A protein surface made of small side chains, exposed backbone and scattered charges poses a chemical problem: it offers little bulky hydrophobic material to grip, and every polar group a binder covers needs a partner to replace the water it loses. The site considered here, a loop and its neighboring helices on a TetR family transcriptional regulator C-terminal domain-containing protein from Pseudonocardiaceae, was such a surface. All structures were computer models of target and binder together, and all binding outcomes were predicted from them, not measured.

Target sequence: MTSLNRPGPALDTVRDFIRSYVTECREDAERKGCLVTNTATELLPRDAKAARRVDIAFGELEAALAGTLSRAQQEGDLAPDKDPRALARFLVTFIQGIRVVGKTDDARRLHEAVDQALSLLA

Starting binder, a nanobody (VHH): EVQLVESGGGLVQAGGSLRLFCAASGFTVSDYDMAWLRQAPGKRREWVALIRKDGSIWYADSVKDRFTISRDNAKNTVSLQMNSLKPEDTAIYFCARYPPTERTLWGQGTQVTVSS

Backbone model:
Amino acid sequence: MTSLNRPGPALDTVRDFIRSYVTECREDAERKGCLVTNTATELLPRDAKAARRVDIAFGELEAALAGTLSRAQQEGDLAPDKDPRALARFLVTFIQGIRVVGKTDDARRLHEAVDQALSLLA
Amino acid sequence: EVQLVESGGGLVQAGGSLRLFCAASGFTVSDYDMAWLRQAPGKRREWVALIRKDGSIWYADSVKDRFTISRDNAKNTVSLQMNSLKPEDTAIYFCARYPPTERTLWGQGTQVTVSS
Repeated sequence: MTSLNRPGPALDTVRDFIRSYVTECREDAERKGCLVTNTATELLPRDAKAARRVDIAFGELEAALAGTLSRAQQEGDLAPDKDPRALARFLVTFIQGIRVVGKTDDARRLHEAVDQALSLLA
Repeated sequence: EVQLVESGGGLVQAGGSLRLFCAASGFTVSDYDMAWLRQAPGKRREWVALIRKDGSIWYADSVKDRFTISRDNAKNTVSLQMNSLKPEDTAIYFCARYPPTERTLWGQGTQVTVSS
């Protein structure tokens, strides 16, 4: 999994991070990255403890993405009228869609969807 | 070849005005979001103004009501009118094209120096 804390252009780091979900979905669906998504899709809305764990995990990912996008903005790659927190929130939601759809869909379609989502960062 | 060339920089006293120009070649400015950024010595680049292809405009709080970004589609240029200049506006000013397909396209920059 690509780290959001790696050195280099922050916007490229976000793009690589999001793209890594397609690769992992195809090859290692049961290993990682799916735990939070599987919990959200299988246990919500029935289980208050699971809902709290999912909220915490989504919040942590959102904060990490927002921080990296804010860095991209200061670097001049993300426009200043974009909202890093709103984009991060969108990306967290989008990633869950990839995890669900990636269980049953062609990798080509997933890459095309990621390209569309990442175009919002351009 | 795609390029941006800035001009209009110079030395001006505080309270004065300058107009910067950015000439684009190899693409049409109205098809893209266009911006001015600046970099003072020893500082990171900062956004100054953005004009989107739909015409909406953003300004940094530090320049709002003093600077005006505009686009001339007939001349394929973007300009920055800078009024009520302050010493802290001293910087190299860069024109930029957004959204980047791969990377933001930058001009070479034009120096603005505001003396007190």

Residues are numbered sequentially along each chain, not by an antibody scheme. At the start, the binder's framework residues R45 and W47 hydrogen-bonded to the target backbone at E75 and Q73, and W47 also lay against the target's G76, A79 and P80. The binder's CDR2 met the target around P80 and D81, while its CDR3 reached G76, D77 and A122. Each candidate was made from the running best and compared with it.

## Candidate 1: L50K

The binder's L50, in CDR2, only grazed the target's A79, P80 and D81. In the L50K variant, the predicted bond with the target was weaker than in the running best. The model could not place this candidate reliably, so no new contacts could be read. Lysine might have paired with the target's D81, but its charge was probably a poor match for alanine and proline. The mutation was dropped.

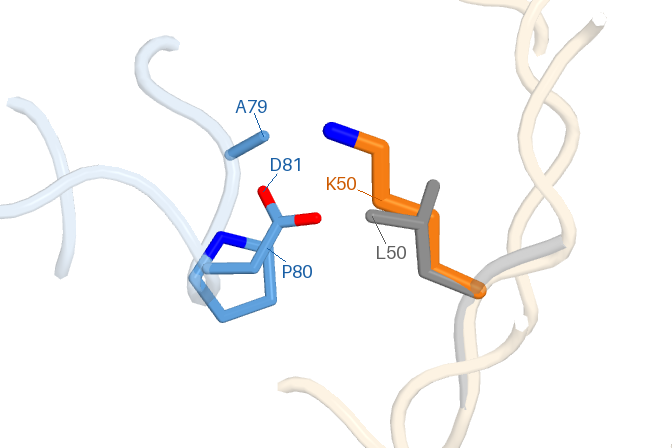
L50K laid onto the earlier design's pose near the target's A79, P80 and D81, with the old side chain gray, the new one orange and target residues blue. Each close-up shows one of several predicted models, with close polar atoms joined by dashes; the text counts only contacts that most of the models share.

## Candidate 2: L50S

The same lightly touching leucine was next replaced by serine. With L50S, the binder was predicted to hold the target less firmly. Again no dependable pose emerged. Since a small polar residue fared poorly as well as a long charged one, leucine's hydrophobic volume probably mattered more than its faint contacts suggested. Leucine stayed.

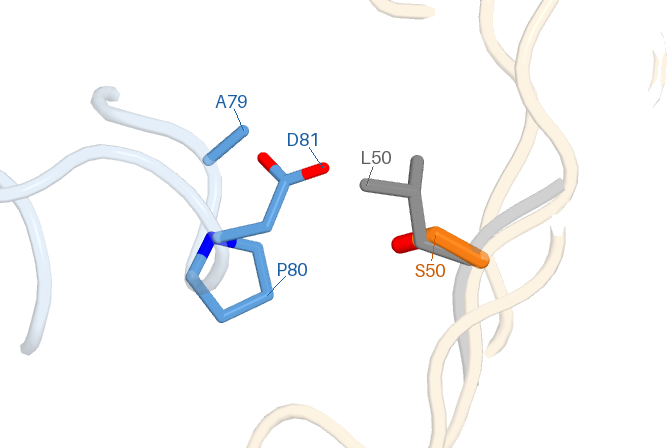
L50S laid onto the earlier design's pose beside the target's A79, P80 and D81.

## Candidate 3: Y98L

In CDR3, the binder's Y98 hydrogen-bonded to the backbone of the target's G76 and rested against D77. The mutation Y98L amounted to a large upgrade to predicted binding. Leucine settled against the target's A79, and other residues took up D77: the binder's R103 formed a salt bridge with it, and T104 added a backbone hydrogen bond. R103 also reached the target's P9, while the binder's P99 lost its packing against A122. Removing the ring may have opened D77 to better partners, a trade worth more than tyrosine's hydrogen bond. This candidate became the running best.

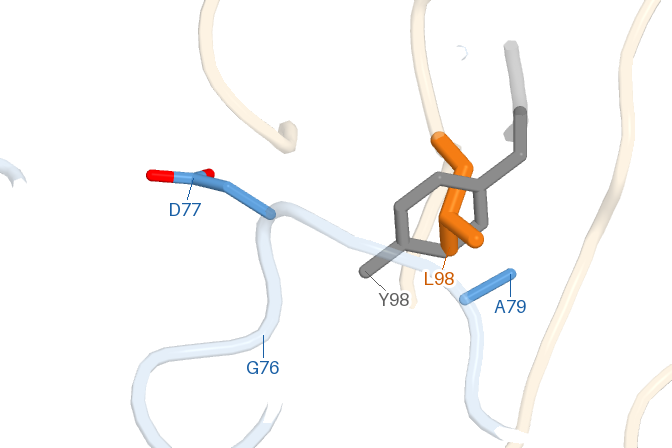
Y98L with the target's G76, D77 and A79.

## Candidate 4: W58S

The binder's W58, in CDR2, lay against the target's P80 and D81. In the W58S variant, the modelled bond with the target was far weaker than in the running best, and the binder's position became uncertain. An indole ring offers a broad face to a proline ring, and serine presumably could not replace that surface. Tryptophan was retained.

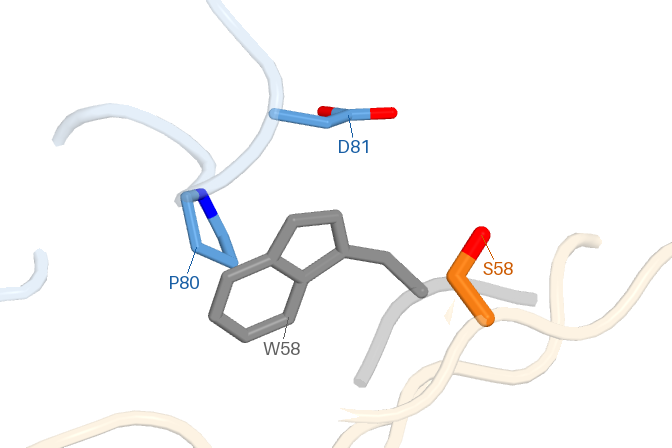
W58S beside the target's P80 and D81.

## Candidate 5: L98V and R103P

The binder's L98 touched the target's A79, while R103 lay against P9 and formed the salt bridge with D77. With L98V and R103P together, the binder was expected to hold the target much less firmly. The shorter valine scarcely reached A79, and proline kept only a faint contact with D77, with no charge to offer it. Either loss, or proline's constraint on the backbone, could have been responsible. Neither mutation was kept.

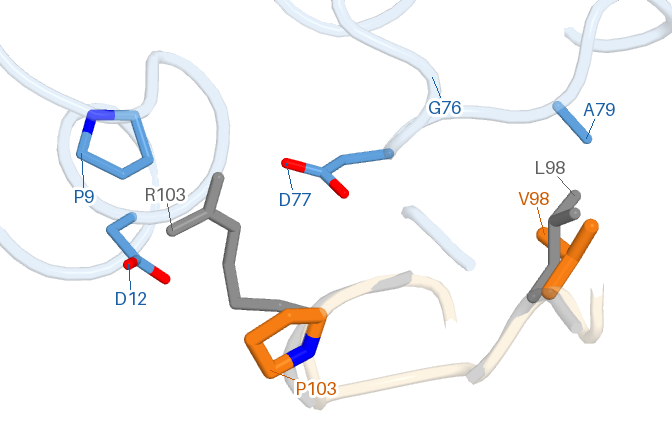
R103P and L98V with the target's P9, D12, G76, D77 and A79.

## Candidate 6: L98R

Here only L98, the binder's contact with the target's A79, was changed. L98R was a large downgrade to computed binding. Arginine hydrogen-bonded to the target backbone at G76 and D77 and lay against D77, much as tyrosine had. The binder's R103 switched its salt bridge from D77 to the target's D12, and T104 lost its backbone hydrogen bond to D77. Both tyrosine and arginine thus seemed to compete with their own neighbors for this aspartate, so a new hydrogen bond was not necessarily a net gain. Leucine remained.

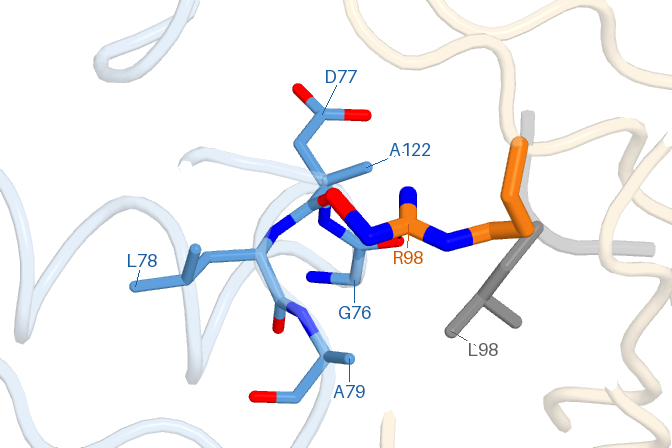
L98R with the target's G76, D77, L78, A79 and A122.

## Candidate 7: L50Y

This candidate put tyrosine in place of the binder's L50, which still only brushed the target's A79, P80 and D81. In the L50Y variant, the predicted bond with the target was much weaker than in the running best. No trustworthy pose was found. Light contact need not mean spare room, and a rigid ring may have crowded the target loop or nearby binder side chains. The mutation was discarded.

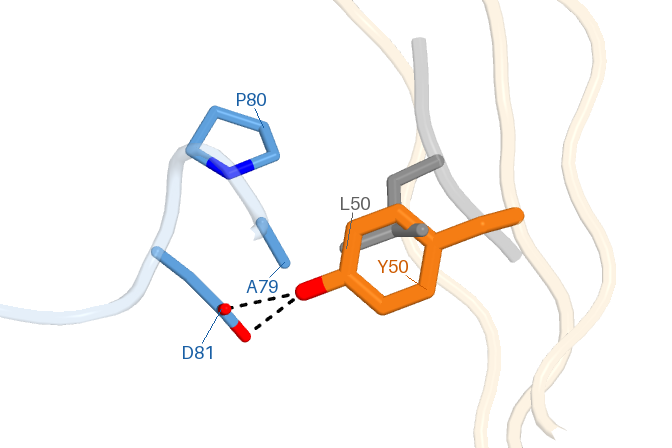
L50Y near the target's A79, P80 and D81.

## Candidate 8: L50F and R52Y

Two CDR2 residues changed together: L50, at the edge of the target's A79, P80 and D81, and R52, which formed a salt bridge with D81 but sat near the like charge of the target's K82. With L50F and R52Y, the binder was predicted to hold the target far less firmly, and the model gave no settled arrangement. Any relief of repulsion from K82 came with the loss of the salt bridge and another ring at position 50. The two effects could not be separated, and both mutations were dropped.

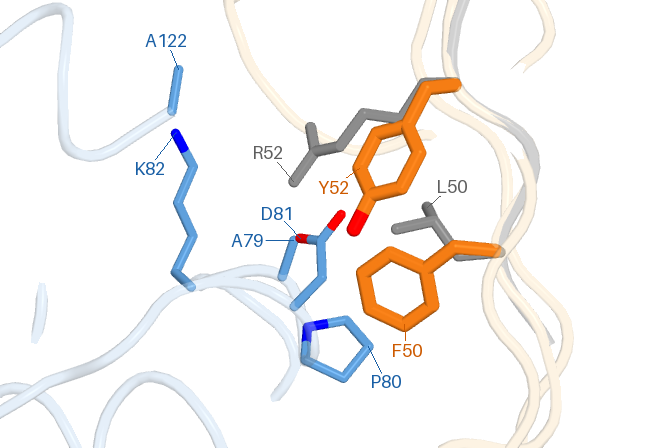
R52Y and L50F laid onto the earlier design's pose near the target's A79, P80, D81, K82 and A122.

## Candidate 9: P99D

The binder's P99, in CDR3, by now only skimmed the target's A122. P99D proved an upgrade to predicted binding. Aspartate itself made just glancing contact with the target's R15 and A122, with no salt bridge, but the binder's adjacent P100 came to rest against S119 and A122. Releasing proline's restriction on the backbone may have let the loop seat its neighbor more closely. This candidate became the running best.

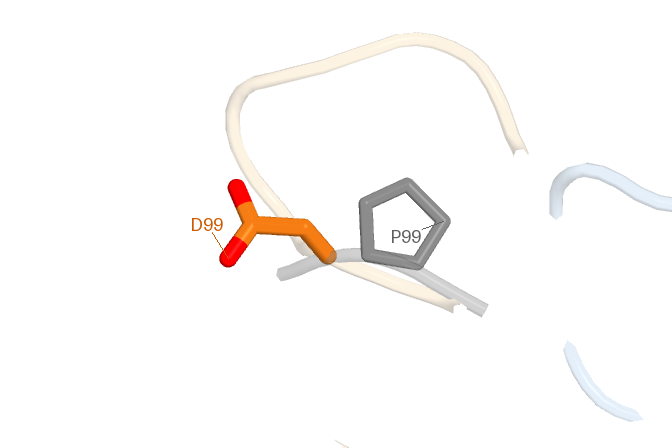
P99D, with no target residue close enough to be drawn.

## Candidate 10: T101R

The binder's T101, also in CDR3, made marginal contact with the target's R15. In the T101R variant, the computed bond with the target was about as strong as in the running best. Arginine brushed the target's R15 and D115 without forming a salt bridge, and any attraction to the aspartate may have been offset by repulsion from R15. The mutation was not carried forward.

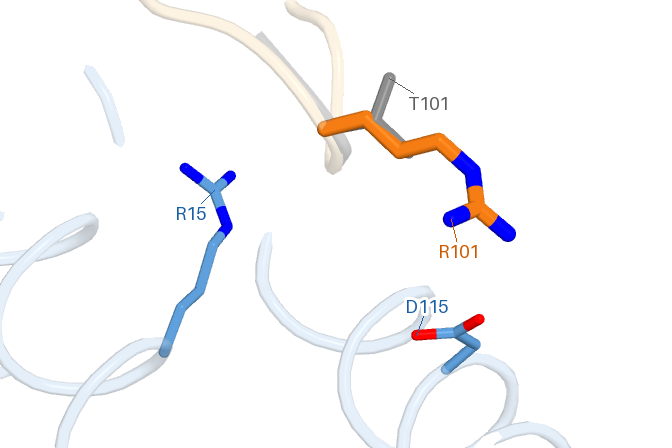
T101R with the target's R15 and D115.

## Candidate 11: P100L

The binder's P100 hydrogen-bonded through its backbone to the target's R15 and nestled against S119 and A122. With P100L, the binder was expected to hold the target far less firmly. Leucine kept all those contacts, so they did not explain the result. One possibility was that proline's ring held CDR3 in a shape suited to binding. Proline stayed.

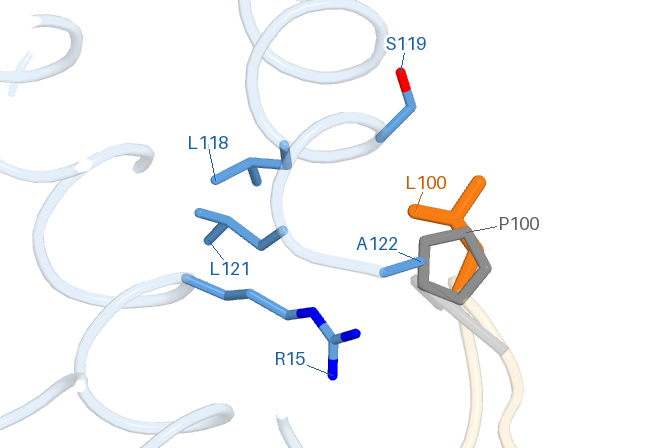
P100L with the target's R15, L118, S119, L121 and A122.

## Candidate 12: D33P and T101Y

The binder's D33, in CDR1, had no lasting contact with the target, and T101 only grazed the target's R15. Together, D33P and T101Y were an upgrade to modelled binding. P33 likewise made no steady contact, but Y101 hydrogen-bonded to the backbone of the target's D115 and lay along L118 and S119. The binder's L50 also closed against the target's A79. Tyrosine's ring and hydroxyl plausibly suited this helix, yet proline could have helped indirectly, and neither mutation was tested alone. Both entered the running best.

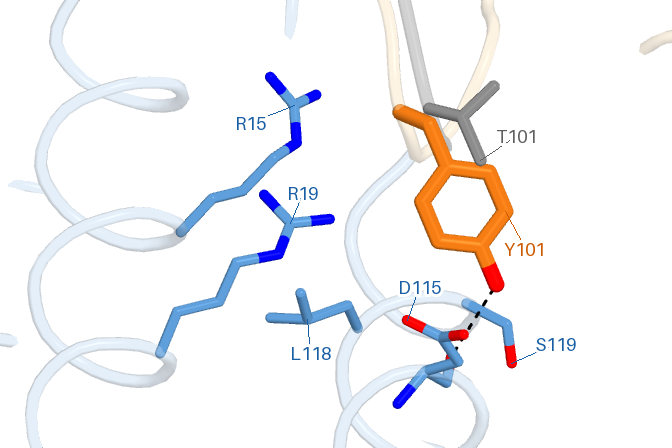
T101Y with the target's R15, R19, D115, L118 and S119.

## Candidate 13: P100L beside Y101

P100L was tried again in the new background, where the binder's P100 still met the target's R15, S119 and A122. In this variant, the predicted bond with the target was far weaker than in the running best. Leucine touched the target's L118 and S119 but lacked the hydrogen bond to R15. The binder's Y101 lost its hold on D115 and L118, and L50 loosened from A79. A large penalty in both backgrounds supported the idea that proline organized the loop, and it was retained.

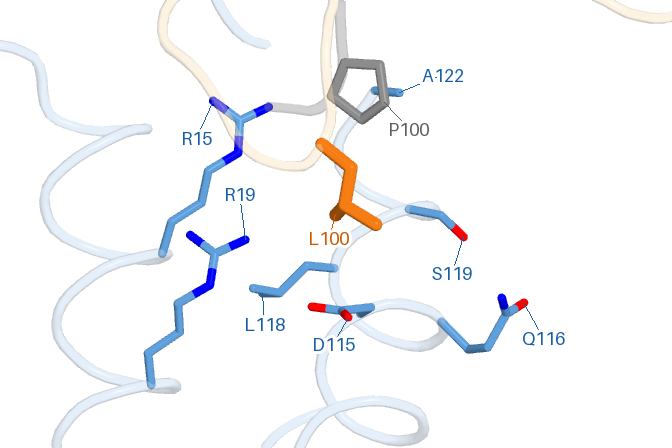
P100L with the target's R15, R19, D115, Q116, L118, S119 and A122.

## Candidate 14: E102N

The binder's E102, in CDR3, touched the target's R15 only lightly. With E102N, the binder was predicted to hold the target about as firmly. N102 and D99 each gained a backbone hydrogen bond to R15, while the binder's R44 lost its hydrogen bond to the target's Q74. These changes may have cancelled, and glutamate's charge appeared to contribute little. The running best was unchanged.

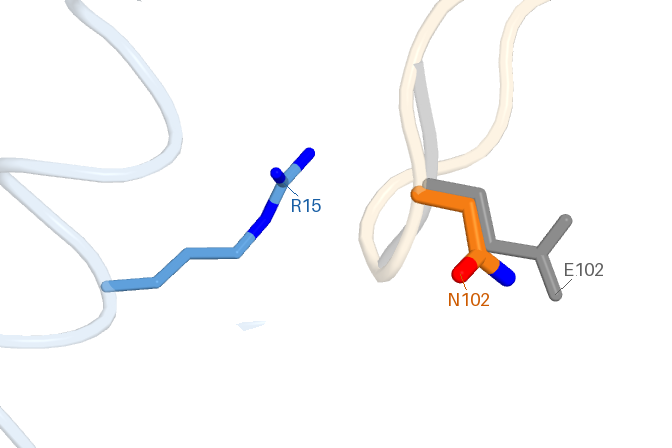
E102N beside the target's R15.

## Candidate 15: L98W and Y101E

The binder's L98 now contacted both A79 and A122 of the target, while Y101 engaged D115, L118 and S119. The pair L98W and Y101E was a large downgrade to expected binding, and the candidate could not be positioned with confidence. Tryptophan may have been too bulky for leucine's place, while glutamate removed a ring and put negative charge near the target's D115. Either could have accounted for the result, and neither was kept.

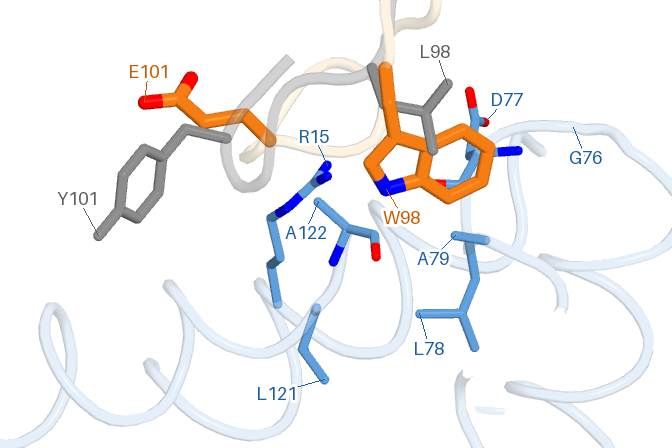
L98W and Y101E laid onto the earlier design's pose near the target's R15, G76, D77, L78, A79, L121 and A122.

## Candidate 16: L50I

The binder's L50, now seated against the target's A79 and D81, was exchanged for its isomer. In the L50I variant, the modelled bond with the target was weaker than in the running best. Isoleucine contacted A79 and P80, and the binder's D99 and E102 gained backbone hydrogen bonds to the target's R15. However, L98 lost its packing against A79, and R44 its hydrogen bond to Q74. Moving the branch point probably disturbed the fit, suggesting that shape mattered here as well as hydrophobicity. Leucine was kept.

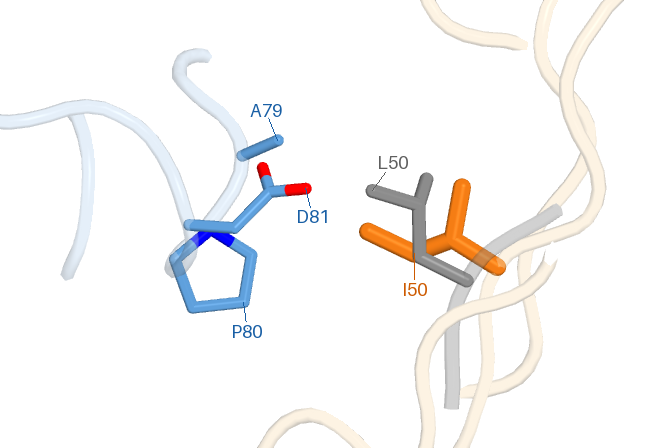
L50I with the target's A79, P80 and D81.

## What the target wants from a binder

The best design overall was candidate 12, carrying D33P, Y98L, P99D and T101Y. Its predicted binding was far better than the starting design's, and its interface was modelled with confidence.

Final sequence: EVQLVESGGGLVQAGGSLRLFCAASGFTVSDYPMAWLRQAPGKRREWVALIRKDGSIWYADSVKDRFTISRDNAKNTVSLQMNSLKPEDTAIYFCARLDPYERTLWGQGTQVTVSS

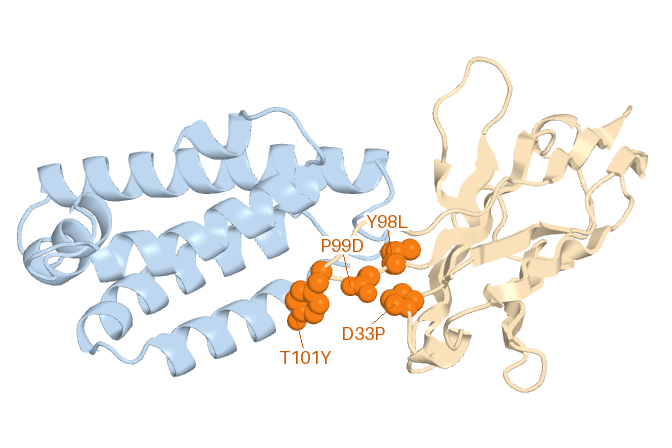
The whole final complex, with the target pale blue, the binder pale orange and the side chains that differ from the start as orange spheres.

The predictions favored nonpolar cover for the target's A79 and P80, supplied by the binder's W47, L50, W58 and L98, with arginines at binder positions 52 and 103 to meet the target's D81 and D77. The binder's R44, R45, T104 and W106 completed the grip on the target from Q74 to D77, although they, like W47, were never varied. Against the target's final helix and chain end, the predictions favored proline at binder position 100, preceded by aspartate in preference to proline. Tyrosine at 101 suited the target's D115, L118 and S119, though its benefit was seen only together with D33P.

The predictions argued against shrinking the binder's W58, replacing P100 with leucine, or putting tyrosine or arginine at 98, where they seemed to compete for the target's D77. At binder position 50, the charged, small polar, aromatic and differently branched replacements all fared worse than leucine. Throughout, added hydrogen bonds did not ensure better predicted binding, and the favored side chains tended to be those that also let their neighbors engage the target.